The surface this nanobody covers on the glucose-specific EIIA component of the Oceanobacillus iheyensis PTS system is a hydrophobic patch, built from strands, loops and short helical stretches and bordered by acidic side chains. All structures and outcomes here come from computed models of the complex, not from measurement.

Target sequence: MFKNLFKIKEREPKEITVVAPITGEIIPLEEVPDPVFAQKMMGEGVAVKPANGEVISPVDGEVKLVFQTKHAIIVEAENNAEILIHIGLDTVNLEGEGFTAHVKDGDIVKVGDKLMSFDIATIEEKATSSITPIIISNTDNVREVKNIKVTEVTAGENQILQVIN

Starting nanobody: ELQLVESGGGLVQAGGSLTVSCAASGRTISNTIMGWSRQAPGKERELVAGISRGGRTVYADSVKGRFTISRDNAKNTLYLQMNSLKPEDTAMYYCAALGDFSDDSYWDPGSDYWGQGTQVTVSG

Backbone model:
């Protein structure tokens, strides 16, 4: 008990690297046609214009939340960074159509593990865009988020963000 | 269920100041991403200020340095202090809850909750 009252105020920083969870083209977050994402209200990050509908884990960690409509997922990394993968824009309104979850809340994952599948054609037909923000949703609670300069990515291969916490 | 009610709008001369408020009920907003949007006649709605779960603030370039967003968790109320007002600031101002990751009732930008709005008119 008393040891916890005097917990160390400064722990050593821990860095994790976020790899691309989706194959496609990098879109700078400020160019996403959704002002809540573009103005970084959801956090720092990037977006991907997907080339296919396969989503893999960008980090080693734990699935924190599979959204009920399956259009988004949050994975918590080992340094407690929360990675939100928000598939498409306005896709909550599809009410699950075109999405398949391959994991559930609490599952332990490693980089490359399959998380979600989605039907690009359905999203591009019925939603605003397939552009997929990849956000550090707890940006305010980590020490630093850095964007890695890259223009085209392959899921599981390219590094896209570094998060120091 | 979350309900948002804006107030404090009105007529003000250019160069003047005004504070608009957003009273939230049904749910606390302390862990909610909140924002102020505005819509002028014939224009698209634009997000002018936001405040994150942890209290980080962001502003549109058009209002930066003049507007201040704040949140009073004890009163469950969001504020927008507007200084050095210009005729271009004339718009209907809307309070919005833009995301909430703290419970099973999560919603994201595509399912935003908006109030009814409060009119701000800047003359001169």
């Amino acid at each position: 008990m008393f040891k916890n009252l005097f917990k160390i105020k400064e722990r050593e920083p821990k860095e994790i690297t976020v790899v691309a969870p989706i194959t496609g083209e990098i879109i700078p977050l400020e160019e996403v046609p959704d002002p809540v994402f573009a103005q970084k209200m959801m956090g720092e990050g990037v977006a991907v214009k997907p080339a296919n509908g396969e989503v893999i884990s960008p980090v080693d960690g734990e699935v924190k939340l599979v959204f009920q409509t399956k259009h988004a997922i949050i994975v918590e990394a080992e340094n407690n960074a929360e990675i939100l993968i928000h598939i498409g824009l306005d896709t909550v309104n599809l009410e699950g159509e075109g999405f398949t979850a391959h994991v559930k809340d609490g599952d332990i994952v490693k980089v490359g593990d399959k998380l979600m599948s989605f039907d690009i054609a359905t999203i591009e037909e019925k939603a605003t865009s397939s552009i997929t923000p990849i956000i550090i949703s707890n940006t305010d609670n980590v020490r630093e988020v850095k964007n890695i300069k890259v223009t085209e990515v392959t899921a599981g291969e390219n590094q896209i963000l570094q998060v120091i916490n | 269920e979350l309900q948002l009610v804006e107030s404090g709008g009105g007529l003000v001369q250019a160069g003047g100041s005004l504070t608009v408020s957003c009273a939230a009920s049904g749910r606390t907003i302390s862990n909610t991403i909140m924002g102020w949007s505005r819509q002028a006649p014939g224009k698209e709605r634009e997000l002018v200020a936001g405040i994150s779960r942890g209290g980080r603030t962001v502003y549109a370039d058009s209002v930066k340095g003049r507007f201040t967003i704040s949140r009073d968790n004890a009163k469950n109320t969001l504020y927008l202090q507007m200084n050095s007002l210009k005729p271009e600031d004339t718009a209907m101002y809307y309070c919005a809850a833009l995301g909430d990751f703290s419970d099973d009732s999560y919603w994201d930008p595509g399912s935003d909750y908006w109030g009814q709005g409060t009119q701000v008119t800047v003359s001169g």

Numbering is sequential along each chain and follows no antibody scheme. At the start, the binder's CDR2 makes polar contacts with target Lys40, Glu82, Ser137 and Asp140, while CDR1 rests on target Met41 and Met42 and CDR3 spreads across the patch. Each mutant is compared with the parent sequence, meaning the best design so far.

The CDR3 swap p.Phe101Leu leaves predicted stability about unchanged. Phenylalanine lies against target Met42, Phe67, Ile74, Leu84 and Ser137, and the smaller leucine gives up Phe67 and Ile74. New hydrogen bonds from binder Asp104 to target Gln68 may compensate. The swap is not kept.

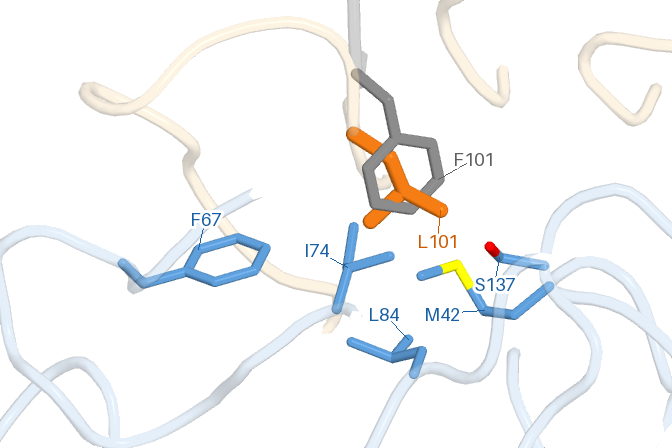
Binder p.Phe101Leu, with the old side chain in gray, the new in orange, and target Met42, Phe67, Ile74, Leu84 and Ser137 in blue. In every panel, a dashed line is a polar contact in that particular model; only those that persist from model to model count as bonds in the text.

The mutant p.Phe101Leu + p.Pro109Tyr + p.Gly110Asn slightly outperforms the parent sequence in silico and replaces it. Within CDR3, Leu101 retains target Met42 and Ser137, while Tyr109 keeps proline's contact with target Met42 and trades Val36 and Phe37 for His86. Binder Asn110 only grazes target Asp90. Since Leu101 alone is neutral, the gain probably involves the other swaps.

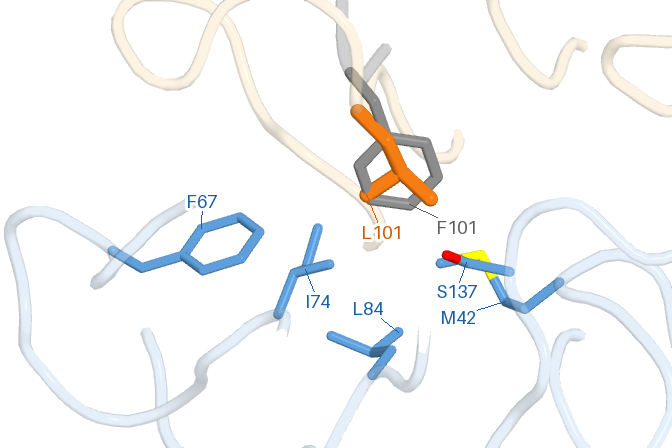
Binder p.Phe101Leu among target Met42, Phe67, Ile74, Leu84 and Ser137.

Combining p.Trp107Phe + p.Tyr109Val is predicted to destabilize the complex greatly, and the parent sequence stays. Beforehand, binder Trp107 has no lasting contact and Tyr109 touches target Met42 and His86. The mutant cannot be placed reliably, so contacts cannot explain the loss or assign it to either CDR3 swap.

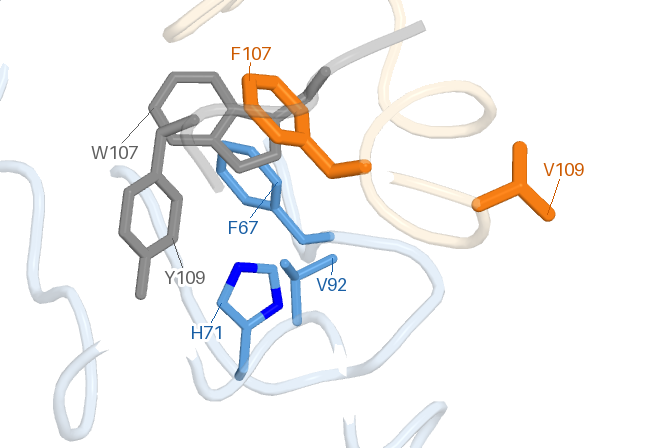
Binder p.Trp107Phe + p.Tyr109Val near target Phe67, His71 and Val92, with the old binder laid onto the new pose.

With p.Ile33Val + p.Leu98Phe + p.Tyr109Val, the design outperforms in silico and becomes the parent sequence. Val33 in CDR1 still meets target Met41 and Met42, and Phe98 in CDR3 still meets target Val36 and Met41. Binder Val109 loses tyrosine's contacts and forms no steady ones. A larger ring at 98 beside a smaller residue at 33 may fit the methionine surface better, though no swap is isolated.

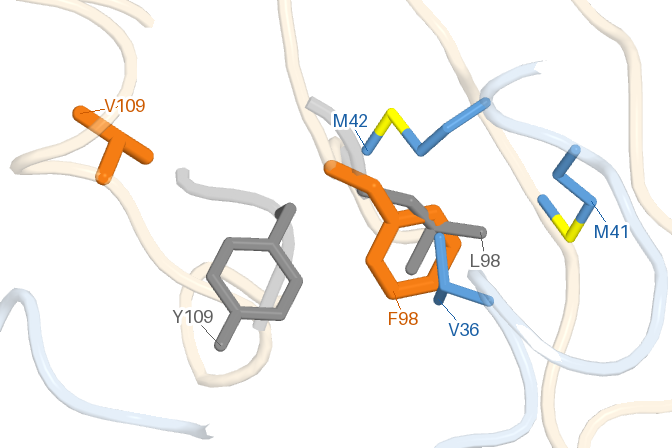
Binder p.Leu98Phe + p.Tyr109Val with target Val36, Met41 and Met42, the old binder overlaid on the new pose.

Next, p.Asn110Gly makes little difference in silico and is not carried forward. Asparagine has no steady partner here, and glycine merely brushes target His86 and Asp90. Binder Leu101 gains target Phe67 and binder Tyr106 reaches target Gln68 and Thr69, without net benefit.

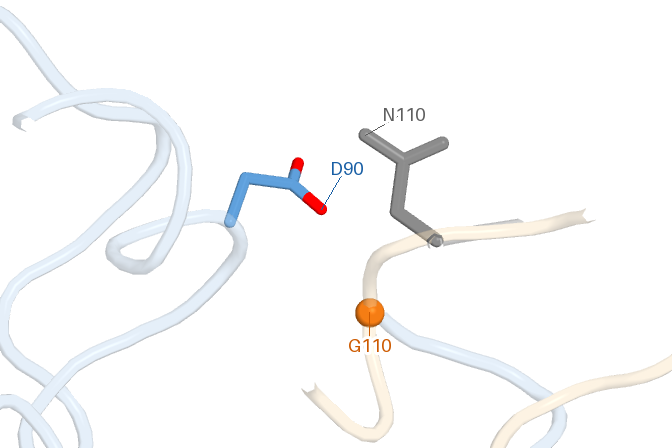
Binder p.Asn110Gly beside target Asp90, the old binder overlaid on the new pose.

The mutant p.Phe98Leu + p.Ser105Trp + p.Val109Tyr underperforms in silico and is dropped. Binder Leu98 keeps target Val36 and Met41. Two previously idle CDR3 positions engage: Trp105 lies against target Gln68 with a backbone hydrogen bond, and Tyr109 bonds to target Asp34 and touches Val36. These added contacts do not explain the decline, although leucine may fill its site less well than phenylalanine.

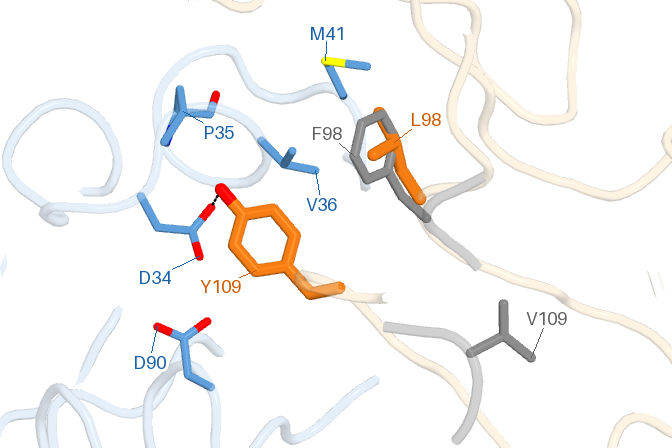
Binder p.Phe98Leu + p.Val109Tyr with target Asp34, Pro35, Val36, Met41 and Asp90, the old binder overlaid on the new pose.

For p.Ser52Asn + p.Phe98Tyr, the prediction is a large destabilization, so neither swap is kept. Asn52 in CDR2 preserves the hydrogen bond to target Asp140, and binder Tyr98 stays on target Val36 and Met41. However, the nanobody shifts: its Arg53 loses target Glu82 and Ser137, and its Gly54 backbone loses Asp140. Either larger side chain could be disturbing this polar network, and a new salt bridge from binder Asp103 to target Lys64 evidently cannot compensate.

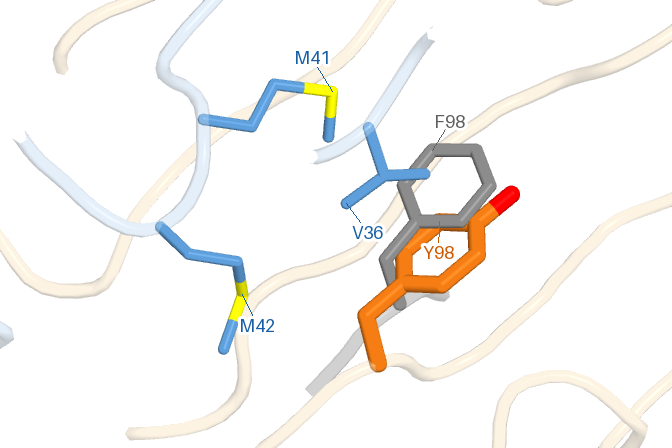
Binder p.Phe98Tyr against target Val36, Met41 and Met42.

The pair p.Val33Tyr + p.Arg53Tyr underperforms by a wide margin in silico and is discarded. Binder Tyr33 keeps the target methionines and adds a hydrogen bond to the target's Ser137 backbone. Binder Tyr53 retains arginine's bond to that backbone and touches target Asn138, but cannot form the salt bridge to Glu82. Lost charge or crowding by two rings may be responsible.

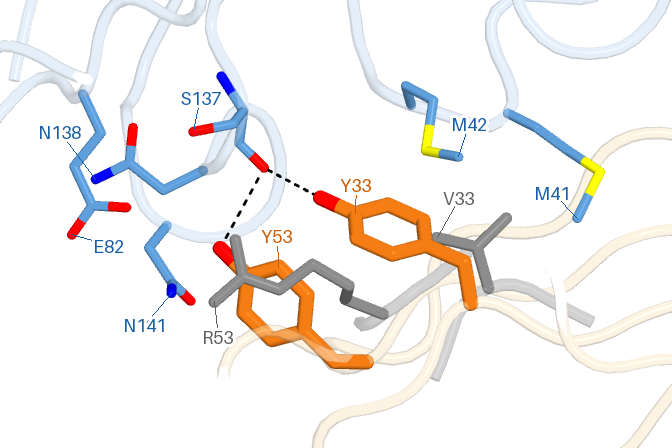
Binder p.Val33Tyr + p.Arg53Tyr with target Met41, Met42, Glu82, Ser137, Asn138 and Asn141.

On its own, the CDR2 swap p.Arg56Ser is predicted to destabilize the complex and is not adopted. Arginine bonds to the backbone of target Lys40 and forms a salt bridge with Asp140, whereas serine manages only a hydrogen bond to Asp140. Binder Arg53 also loses target Ser137. This acidic edge appears to prefer a long, positive side chain.

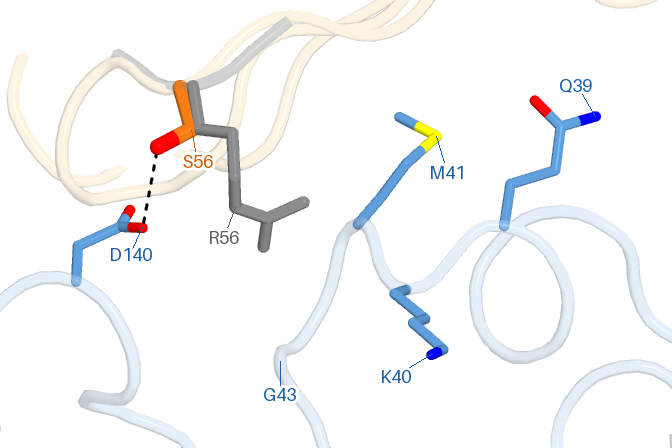
Binder p.Arg56Ser near target Gln39, Lys40, Met41, Gly43 and Asp140.

Introducing p.Trp107Leu + p.Asp108Ser in CDR3 is predicted to stabilize the complex slightly, and both swaps carry forward. In the parent sequence, Trp107 now lies against target Met42, Phe67 and His86, while its leucine replacement has no steady contact. Binder position 108 skims target Val92 either way. The contacts do not account for the gain, though shedding negative charge near an acidic surface might help.

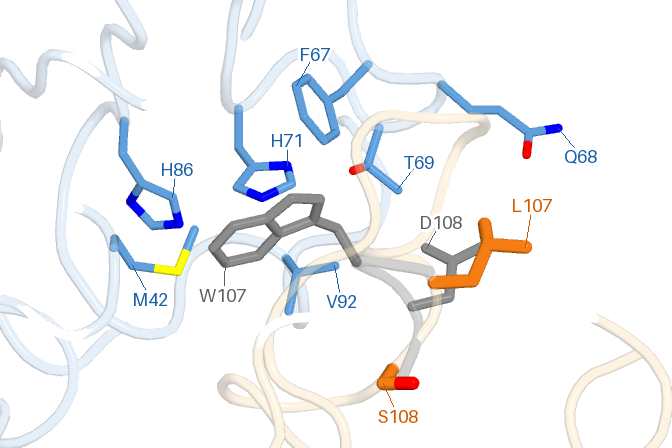
Binder p.Trp107Leu + p.Asp108Ser with target Met42, Phe67, His71, His86 and Val92.

The mutant p.Arg56Ser + p.Leu101Asn + p.Val109Tyr underperforms in silico, leaving the parent sequence in place. The pose moves, and binder Ser56 again lacks the salt bridge to target Asp140. Binder Asn101 exchanges nonpolar contact with target Ile74 for a hydrogen bond to Glu82. Binder position 109, formerly just grazing target Val92, now meets Pro35 and Val36. Because Ser56 is unfavorable alone, the other swaps' effects remain uncertain.

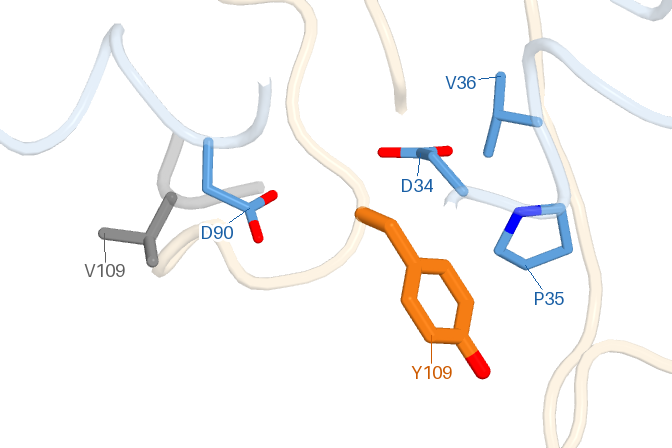
Binder p.Val109Tyr with target Asp34, Pro35, Val36 and Asp90, the old binder overlaid on the new pose.

Applied to the current parent sequence, p.Asn110Gly is predicted to stabilize the complex and is kept. Asparagine's hydrogen bond to target Asp90 gives way to glancing contacts, but neighboring binder Val109 settles onto target Met42, Phe67, Leu84 and His86, its backbone bonding to His71. Binder Asp103 also gains target Leu65, while binder Arg53 and Tyr106 lose target Glu82 and Phe67, respectively. Glycine's flexibility may let CDR3 seat the valine. The same swap is neutral alongside binder Trp107 and Asp108, perhaps because tryptophan competes for that site.

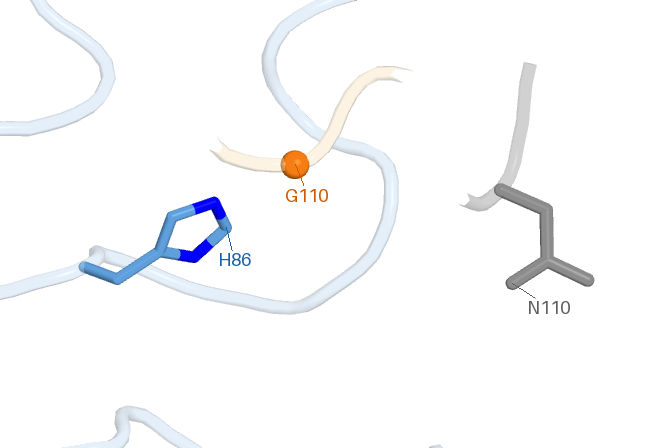
Binder p.Asn110Gly beside target His86, the old binder overlaid on the new pose.

A mutant carrying p.Ser111Val underperforms in silico and is set aside. This CDR3 position goes from brushing target Val92 to resting against it, and binder Arg53 regains target Glu82, but binder Leu101 leaves target Ile74 for Ser137. Closer packing at the edge may come at the expense of the central fit.

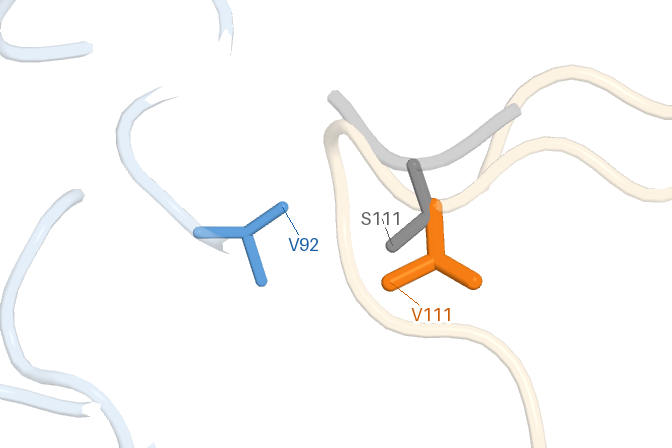
Binder p.Ser111Val next to target Val92.

Together, p.Ile51Trp + p.Val109Thr are predicted to destabilize the complex, and neither is retained. Position 51 in CDR2 scarcely reaches target Met41 with either side chain. Binder Thr109 abandons valine's hydrophobic site, bonding to target Asp34 and Asp90 and touching Phe37. The pose shifts, parting binder Leu101 from target Ile74 and bringing binder Arg53 near the like-charged target Lys64. Threonine's hydroxyl plausibly draws the loop toward polar partners, but the tryptophan may also contribute.

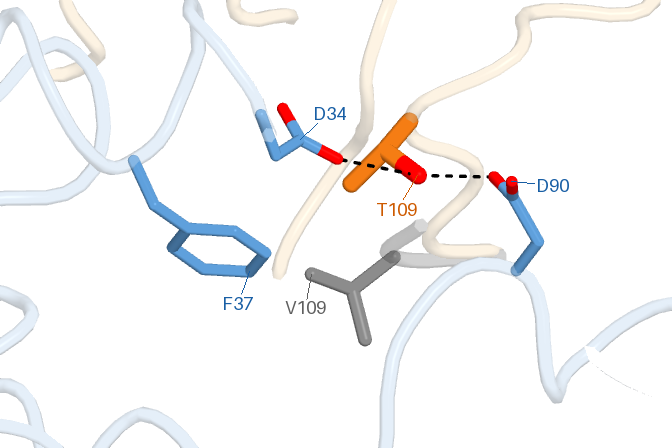
Binder p.Val109Thr with target Asp34, Phe37 and Asp90, the old binder overlaid on the new pose.

The best design overall is p.Ile33Val + p.Leu98Phe + p.Phe101Leu + p.Trp107Leu + p.Asp108Ser + p.Pro109Val, with Gly110 restored. It far outperforms the starting nanobody in silico, and its interface is modelled with confidence.

Final sequence: ELQLVESGGGLVQAGGSLTVSCAASGRTISNTVMGWSRQAPGKERELVAGISRGGRTVYADSVKGRFTISRDNAKNTLYLQMNSLKPEDTAMYYCAAFGDLSDDSYLSVGSDYWGQGTQVTVSG

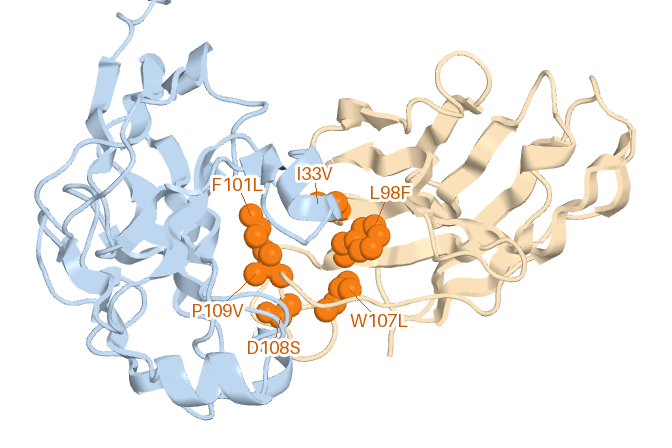
The whole final complex, with the target pale blue, the binder pale orange and side chains that differ from the start as orange spheres.

The predictions favor a binder that pairs nonpolar packing with a polar CDR2 anchor. Binder Val33, Val58 and Phe98 cover the target's Val36, Met41 and Met42 region, while binder Leu101 reaches target Ile74 and binder Asp103 lies along target Leu65, Phe67 and Gln68. A compact hydrophobic residue at binder 109 suits the site around target Phe67 and Leu84 when accompanied by binder Leu107, Ser108 and Gly110. In CDR2, Ser52, the Gly54 backbone and a positive Arg56 hold target Asp140, and Arg53 bonds to the target's Ser137 backbone. Single swaps argue against serine at binder 56 and valine at 111. Combined swaps caution, less conclusively, against tyrosine at 33, 53 or 98, larger residues at 51 or 52, and polar side chains at 101 or 109.